# Fitting a helical minibinder to a bacterial DUF501 protein

How does a small helical protein grip a surface where oily side chains lie among positive charges and exposed loop backbone? It has to cover the nonpolar groups while leaving the polar ones a partner or access to water. That was the problem posed by this site on a bacterial DUF501 domain-containing protein. Every structure and outcome here came from prediction, and no affinity was measured.

The target sequence: MVSEYEMKILAEQLGRLPREVRAIERYCPLGHPQVIRVYPLIGEKPFPTLFWLTCPSLIQQISRLEYQGVIEIVERLVQVDVSFRARYHKDHRTYITERWAELSEDDRRWVEAKGLRLVFMERGIGGVRDWDTVKCLHMHYAHHQARENVIGRWLDDHYAIVECQAKS

The starting binder, 77 residues long: DERIYKLYYIASHLKEILEFYGIKKSEFSPEELFEKLLKEYDELKFGSSSSSAVDNLTEEDYEILFEIFKKRYLKDN

Each variant was made from the best design so far and compared with it, and substitutions were carried forward only when the variant ranked higher.

## The two main helices and the target's loops

The first variant combined E2K, D42G and F46I. In binder helix 1, Glu2 had only grazed target Gln60. In helix 2, Asp42 had formed a salt bridge with target Arg16, and Phe46 had rested against target Leu14, Arg16, Pro18 and Trp52. Predicted affinity decreased sharply. No reliable binding arrangement emerged, perhaps because a charge pair and a broad aromatic surface disappeared together.

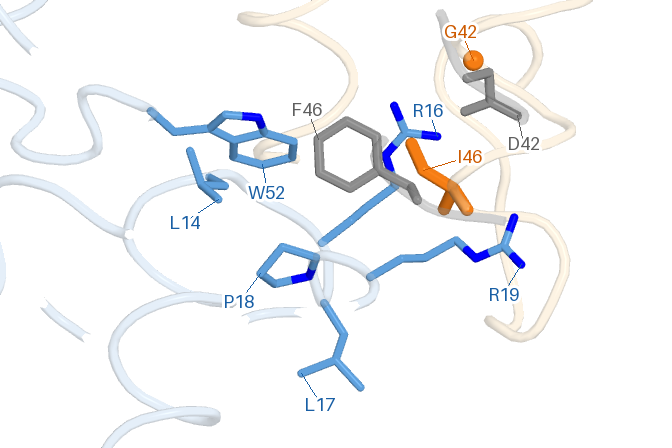
F46I and D42G, laid onto the earlier design's pose near target Leu14, Arg16, Pro18 and Trp52, with old side chains gray, new ones orange and target residues blue. Dashes in these pictures mark polar contacts in a single prediction; the description keeps to bonds found in a majority of the models.

Next came H13W and E16S in helix 1. Binder His13 had touched target Met139, while Glu16 had hydrogen-bonded to target Thr49 and lain against Pro48, Gly126 and Met139. The variant ranked about the same. The tryptophan reached further, to target Phe47, Thr49 and Trp52, and the serine bonded to the backbone of target Gly126. However, the glutamate's bond to Thr49 was gone and binder Phe46 lost target Trp52, so gains and losses may have cancelled.

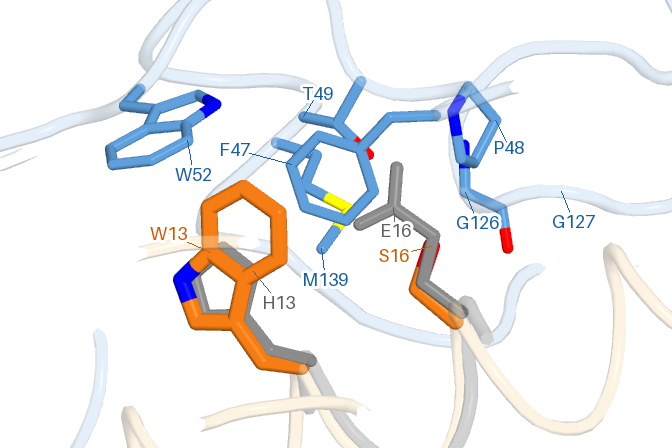
E16S and H13W beside target Phe47, Thr49, Trp52, Gly126 and Met139.

F20A, E40M and K45D involved both helices. Binder Phe20 had nestled among target Pro46, Pro48, Val119, Arg123 and Gly127, and binder Glu40 had paired with target Lys45. The binder's own Lys45 had lain along target Phe47 and Trp52, hydrogen-bonding to Thr49 and, backbone to backbone, to Arg19. Predicted binding was far weaker. The binder could not be placed with confidence; removing a ring, removing a salt bridge and putting a carboxylate beside aromatic residues could each have contributed.

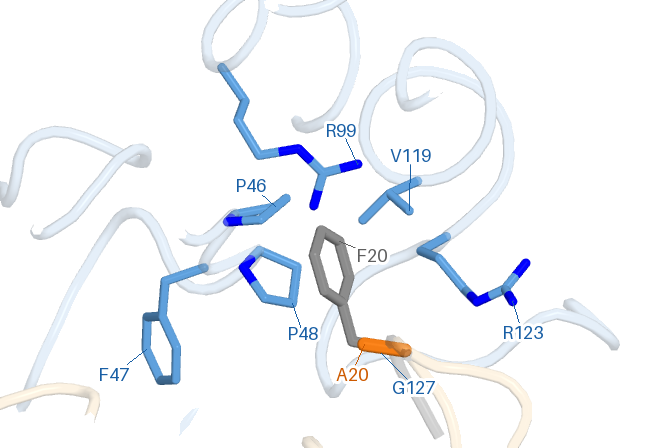
F20A among target Pro46, Pro48, Val119 and Arg123.

The following variant carried Y21R and K45Y. Binder Tyr21, in helix 1, had hydrogen-bonded to the backbone of target Pro46, and binder Lys45 had occupied the patch formed by target Phe47, Thr49 and Trp52. This pair was expected to enhance affinity, and the variant became the best design so far. Both new residues kept their predecessors' contacts, while binder Glu19 gained target Val128 and binder Phe20 gained target Phe47. A tyrosine plausibly suited the aromatic patch better than a lysine, although this comparison did not separate the two substitutions.

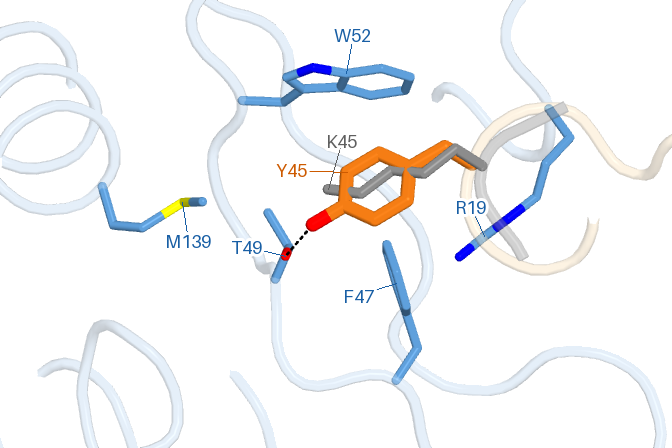
K45Y with target Arg19, Phe47, Thr49 and Trp52.

## Polar contacts and the length of helix 1

E40Y, on its own, replaced the helix 2 glutamate that had formed a salt bridge with target Lys45. The variant ranked lower. The tyrosine hardly reached that lysine, which now lay against binder Arg21, and binder Glu19 lost target Val128. The likely cost was giving up a complementary charge for a ring with little to rest on.

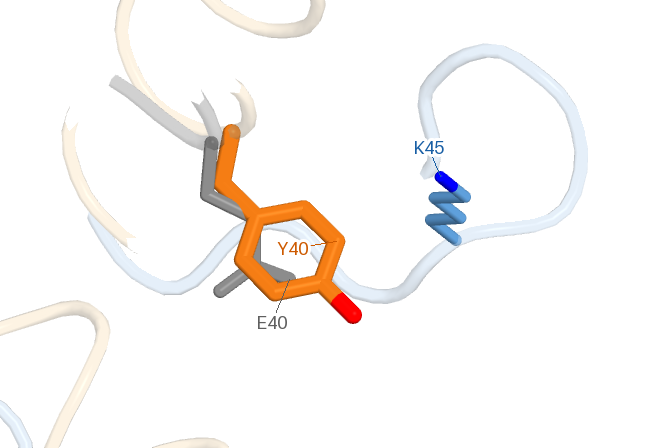
E40Y near target Lys45.

S12Q changed a helix 1 serine that had hydrogen-bonded to target Glu66 and His138. It was predicted to diminish binding greatly. The glutamine kept a bond to Glu66 and touched target Cys136, but lost His138. The salt bridge from Arg72, in binder helix 3, to target Glu66 also vanished, as did contacts with target Leu14 and Val128. Serine's short reach apparently fitted a polar network that a longer side chain disturbed, even though both could form hydrogen bonds.

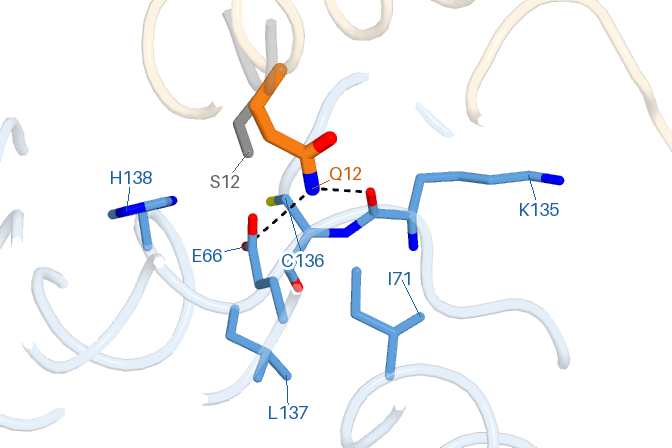
S12Q beside target Glu66, Cys136 and His138.

Y5T, F20R and Y45M exchanged three of the binder's aromatic residues. Tyr5 had leaned on target Gln60, Ser63 and Arg64, Phe20 had filled the pocket around target Pro46, Pro48 and Val119, and Tyr45 had covered target Phe47 and Trp52. The variant ranked far lower, and its modelled placement was too uncertain to interpret. An arginine in a largely nonpolar pocket next to target Arg123 was one possible cause, but the other substitutions may have mattered too.

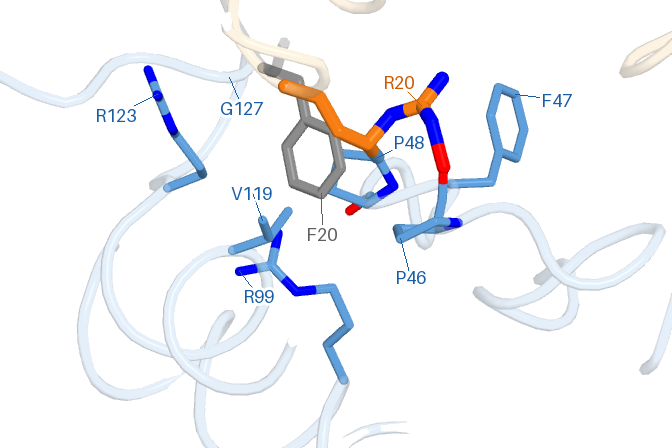
F20R among target Pro46, Pro48, Arg99, Val119 and Arg123.

Y5D, K15Q and E19R all lay in helix 1. Binder Tyr5 had contacted target Gln60, Ser63 and Arg64, binder Lys15 had sat close to the like charge of target Lys135, and binder Glu19 had touched target Gly127, Val128 and Lys135. Predicted affinity increased, and all three were carried forward. The aspartate formed a salt bridge with target Arg64 and a hydrogen bond to Gln60, the glutamine made no lasting contact, and the arginine bonded to the backbone of target Gly126. Better charge matching at positions 5 and 15 could have explained the gain, as could the new backbone bond.

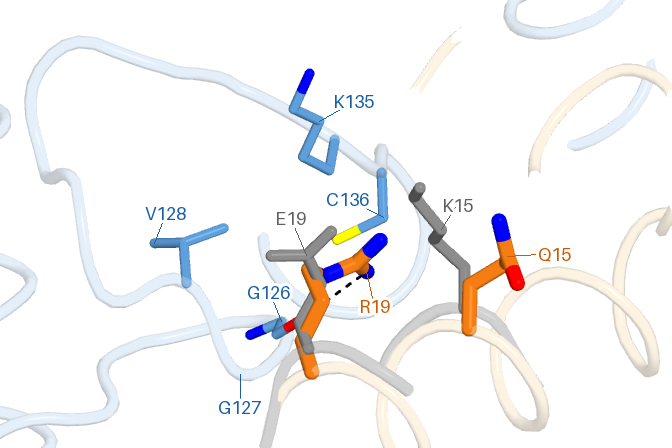
E19R and K15Q near target Gly126, Gly127, Val128 and Lys135.

## Around the target's Pro46 loop

F20Y and R21Q altered neighbouring binder residues. Phe20 had sat in its pocket, now also touching target Arg99, and Arg21 had bonded to the backbone of target Pro46. The pair was expected to reduce affinity. The tyrosine retained the pocket contacts, but the glutamine lost the Pro46 bond, and a salt bridge from binder Glu40 to target Lys45 did not make up the difference. Either the missing bond or the cost of burying a hydroxyl might have been responsible.

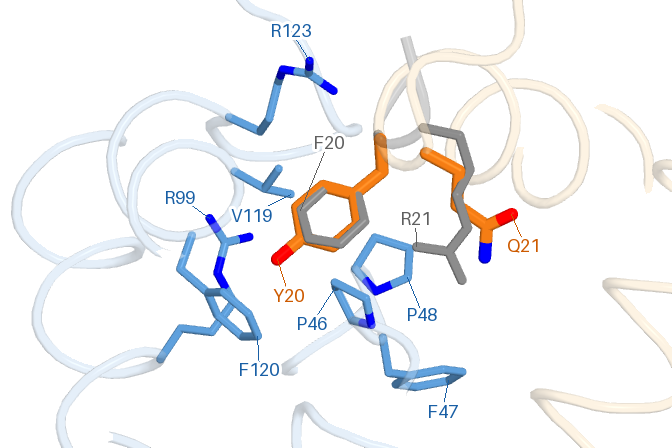
F20Y and R21Q with target Pro46, Phe47, Val119 and Arg123.

R21Y then returned binder position 21 to its starting residue, replacing the arginine that had bonded to the backbone of target Pro46. Predicted binding was stronger, making this the best design so far. The tyrosine made the same bond and also lay against the proline, and binder Glu40 regained its salt bridge with target Lys45. Aromatic rings often pair well with proline, so tyrosine probably served two purposes here. In hindsight, this suggested that K45Y had driven the earlier gain of Y21R with K45Y.

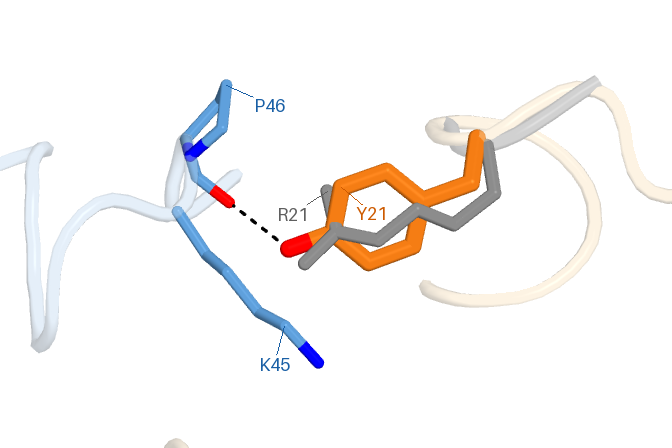
R21Y beside target Lys45 and Pro46.

## The target's Arg16 and Gly126 loops and the patches between them

S51D put a negative charge on a binder loop, where serine had only brushed target Arg16. Predicted affinity was essentially unchanged. The aspartate hydrogen-bonded to Arg16 through its backbone but formed no salt bridge. Such a bond on a probably flexible loop may have offered little advantage over bonding to water.

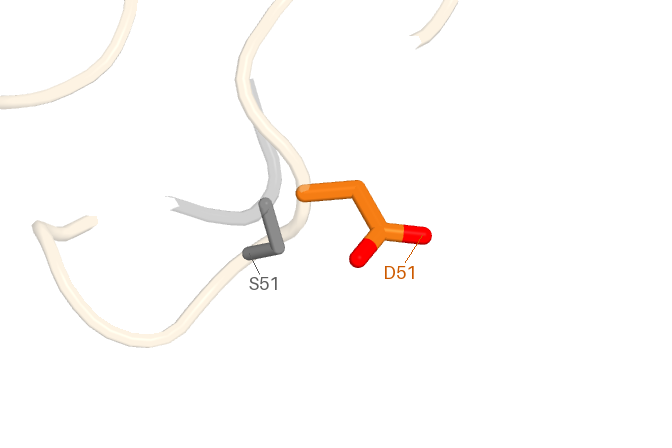
S51D, with no target residue close enough to be drawn.

R19E reversed the charge of binder Arg19, which had bonded to the backbone of target Gly126 and rested against Gly127, Val128 and Lys135. The ranking hardly moved, so the arginine stayed. The glutamate lost the Gly126 bond but kept the other contacts, and binder Tyr8, Ser12 and Gln15 picked up additional ones. Since either charge was tolerated, the earlier gain from three substitutions more likely came from Y5D, K15Q or both.

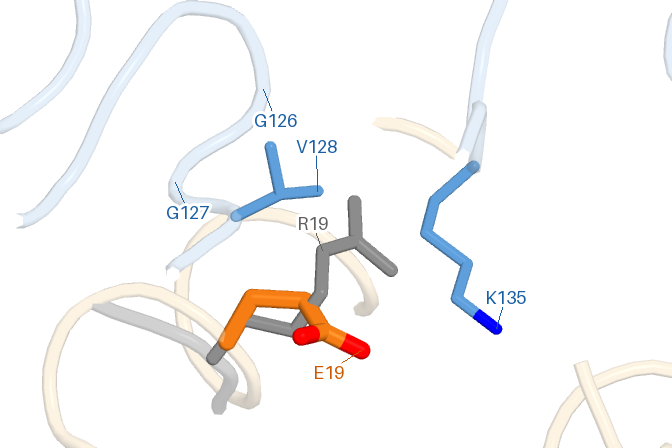
R19E next to target Gly126, Gly127, Val128 and Lys135.

Y21F came together with F46G. Binder Tyr21 had both touched and hydrogen-bonded to target Pro46, and binder Phe46 had covered target Leu14, Arg16, Pro18 and Trp52. A large decrease in predicted affinity followed. The phenylalanine still touched Pro46 but lacked the hydroxyl for the bond, while the glycine offered only a backbone hydrogen bond to target Leu17. Binder Tyr45 picked up target Leu14 and Arg16, apparently without replacing the missing ring. Both losses could have counted.

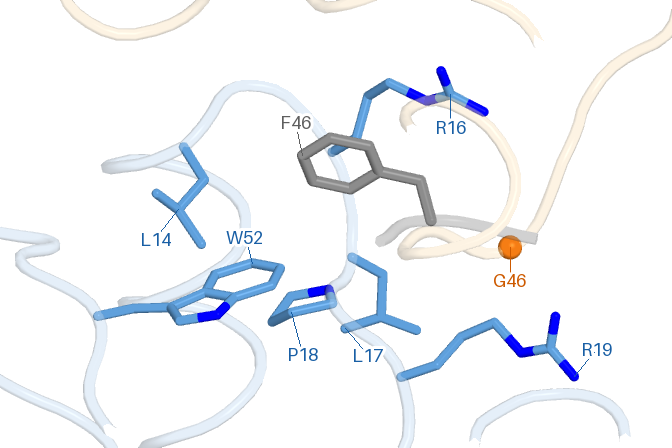
F46G among target Leu14, Arg16, Leu17, Pro18 and Trp52.

Another variant joined R19E to P30L and S52G. Binder Arg19 had lain along the target's Gly126 loop, Pro30 in helix 2 had made no persistent contact, and Ser52 in the binder loop had skimmed target Arg16. Predicted binding remained about as strong. The glutamate again gave up the Gly126 bond while keeping its other contacts, and the leucine and glycine seemed too remote from the interface to matter.

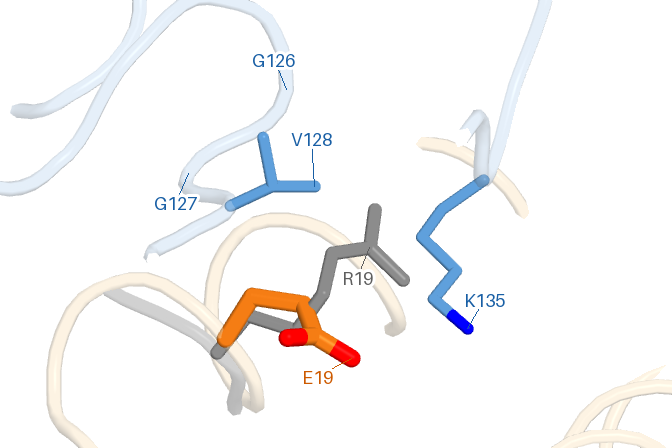
R19E alongside target Gly126, Gly127, Val128 and Lys135.

Y21M and Y45N replaced two binder tyrosines, one that had engaged target Pro46 and one that had covered target Phe47 and Trp52 while bonding to Thr49. Together they were predicted to diminish binding severely. No dependable model of the complex resulted. Methionine lacked the hydroxyl and asparagine the broad ring, so probably neither could combine surface contact and hydrogen bonding as tyrosine had.

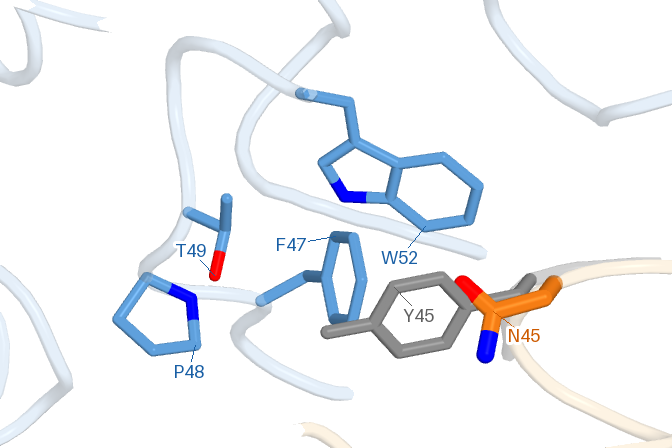
Y45N facing target Phe47, Pro48, Thr49 and Trp52.

N56T changed a binder loop asparagine that had made only glancing contact with target Arg16. The variant ranked about level with the best design so far. The threonine had no stable target partner, suggesting that the original contact had contributed little.

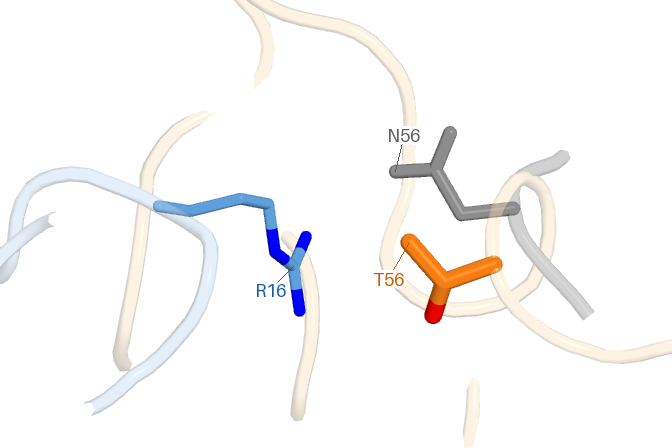
N56T near target Arg16.

F20L was paired with E43R. Binder Phe20 had contacted target Pro46, Phe47, Pro48, Val119 and Arg123, and the backbone of binder Glu43, in helix 2, had bonded to target Arg19. Predicted binding was much weaker. The leucine no longer reached Phe47 or Arg123, and the arginine kept the backbone bond but brought positive charge close to target Arg19 and Lys45. An underfilled pocket and electrostatic repulsion were both reasonable explanations.

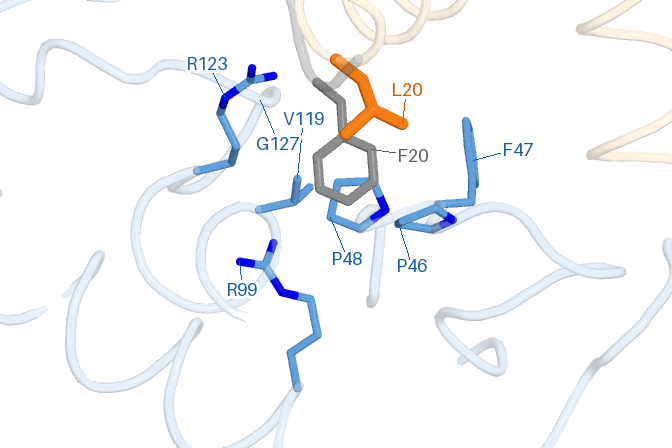
F20L among target Pro46, Phe47, Pro48, Val119 and Arg123.

R19E was also combined with E32D. Binder Arg19 had bonded to the backbone of target Gly126, whereas Glu32 in helix 2 had no regular target partner. Predicted affinity showed no appreciable change. The glutamate again touched target Gly127, Val128 and Lys135, and the aspartate stayed out of the interface, supporting the inference that the Gly126 bond was dispensable.

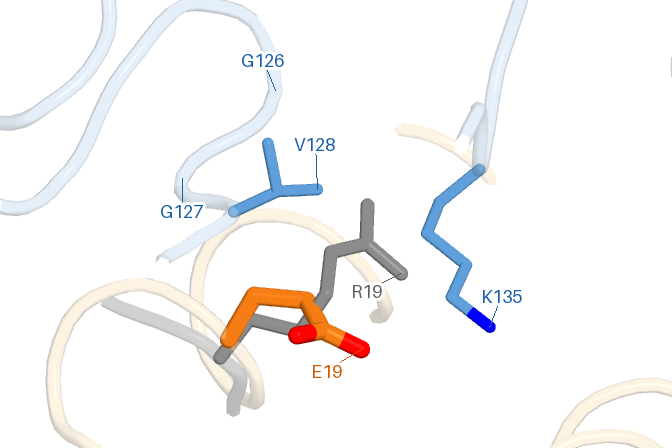
R19E with target Gly126, Gly127, Val128 and Lys135.

## The interface as a whole

The best design overall carried Y5D, K15Q, E19R and K45Y, with position 21 back at tyrosine. It ranked far higher than the starting design, and its interface was predicted with confidence.

Its sequence: DERIDKLYYIASHLQEILRFYGIKKSEFSPEELFEKLLKEYDELYFGSSSSSAVDNLTEEDYEILFEIFKKRYLKDN

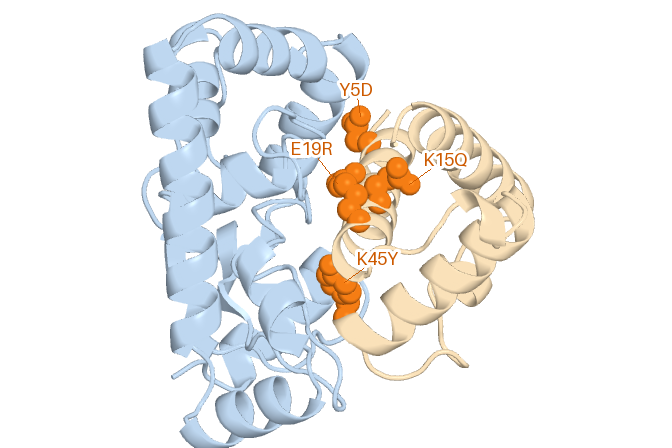
The whole final complex, with the target pale blue, the binder pale orange and the side chains that differ from the start as orange spheres.

The predictions favored an interface built on four aromatic binder residues. Phe20 filled the pocket by target Pro48 and Val119, and Tyr21 offered target Pro46 both a ring and a hydrogen bond. Tyr45 covered target Phe47 and Trp52 while bonding to Thr49, and Phe46 lay against target Leu14, Pro18 and Trp52. Of these positions, only 21 was changed alone, so the case for the others rested on combined substitutions and modelled contacts.

Around those rings, the predictions favored a small hydrogen-bonding serine at binder position 12, between target Glu66 and His138, and an acid at position 40, facing target Lys45. They also favored the combination of an acid at position 5 and a neutral residue at 15, although the salt bridge from binder Asp5 to target Arg64 did not persist in the final model. Binder position 19 accepted arginine or glutamate, and the changes tried at 30, 32, 51, 52 and 56 made little difference.

The changes to avoid, judging by the variants with weaker predicted binding, were shrinking the aromatic side chains at binder positions 20, 21, 45 and 46, lengthening Ser12, removing the charge of Glu40, and bringing positive charge close to target Arg19 and Lys45.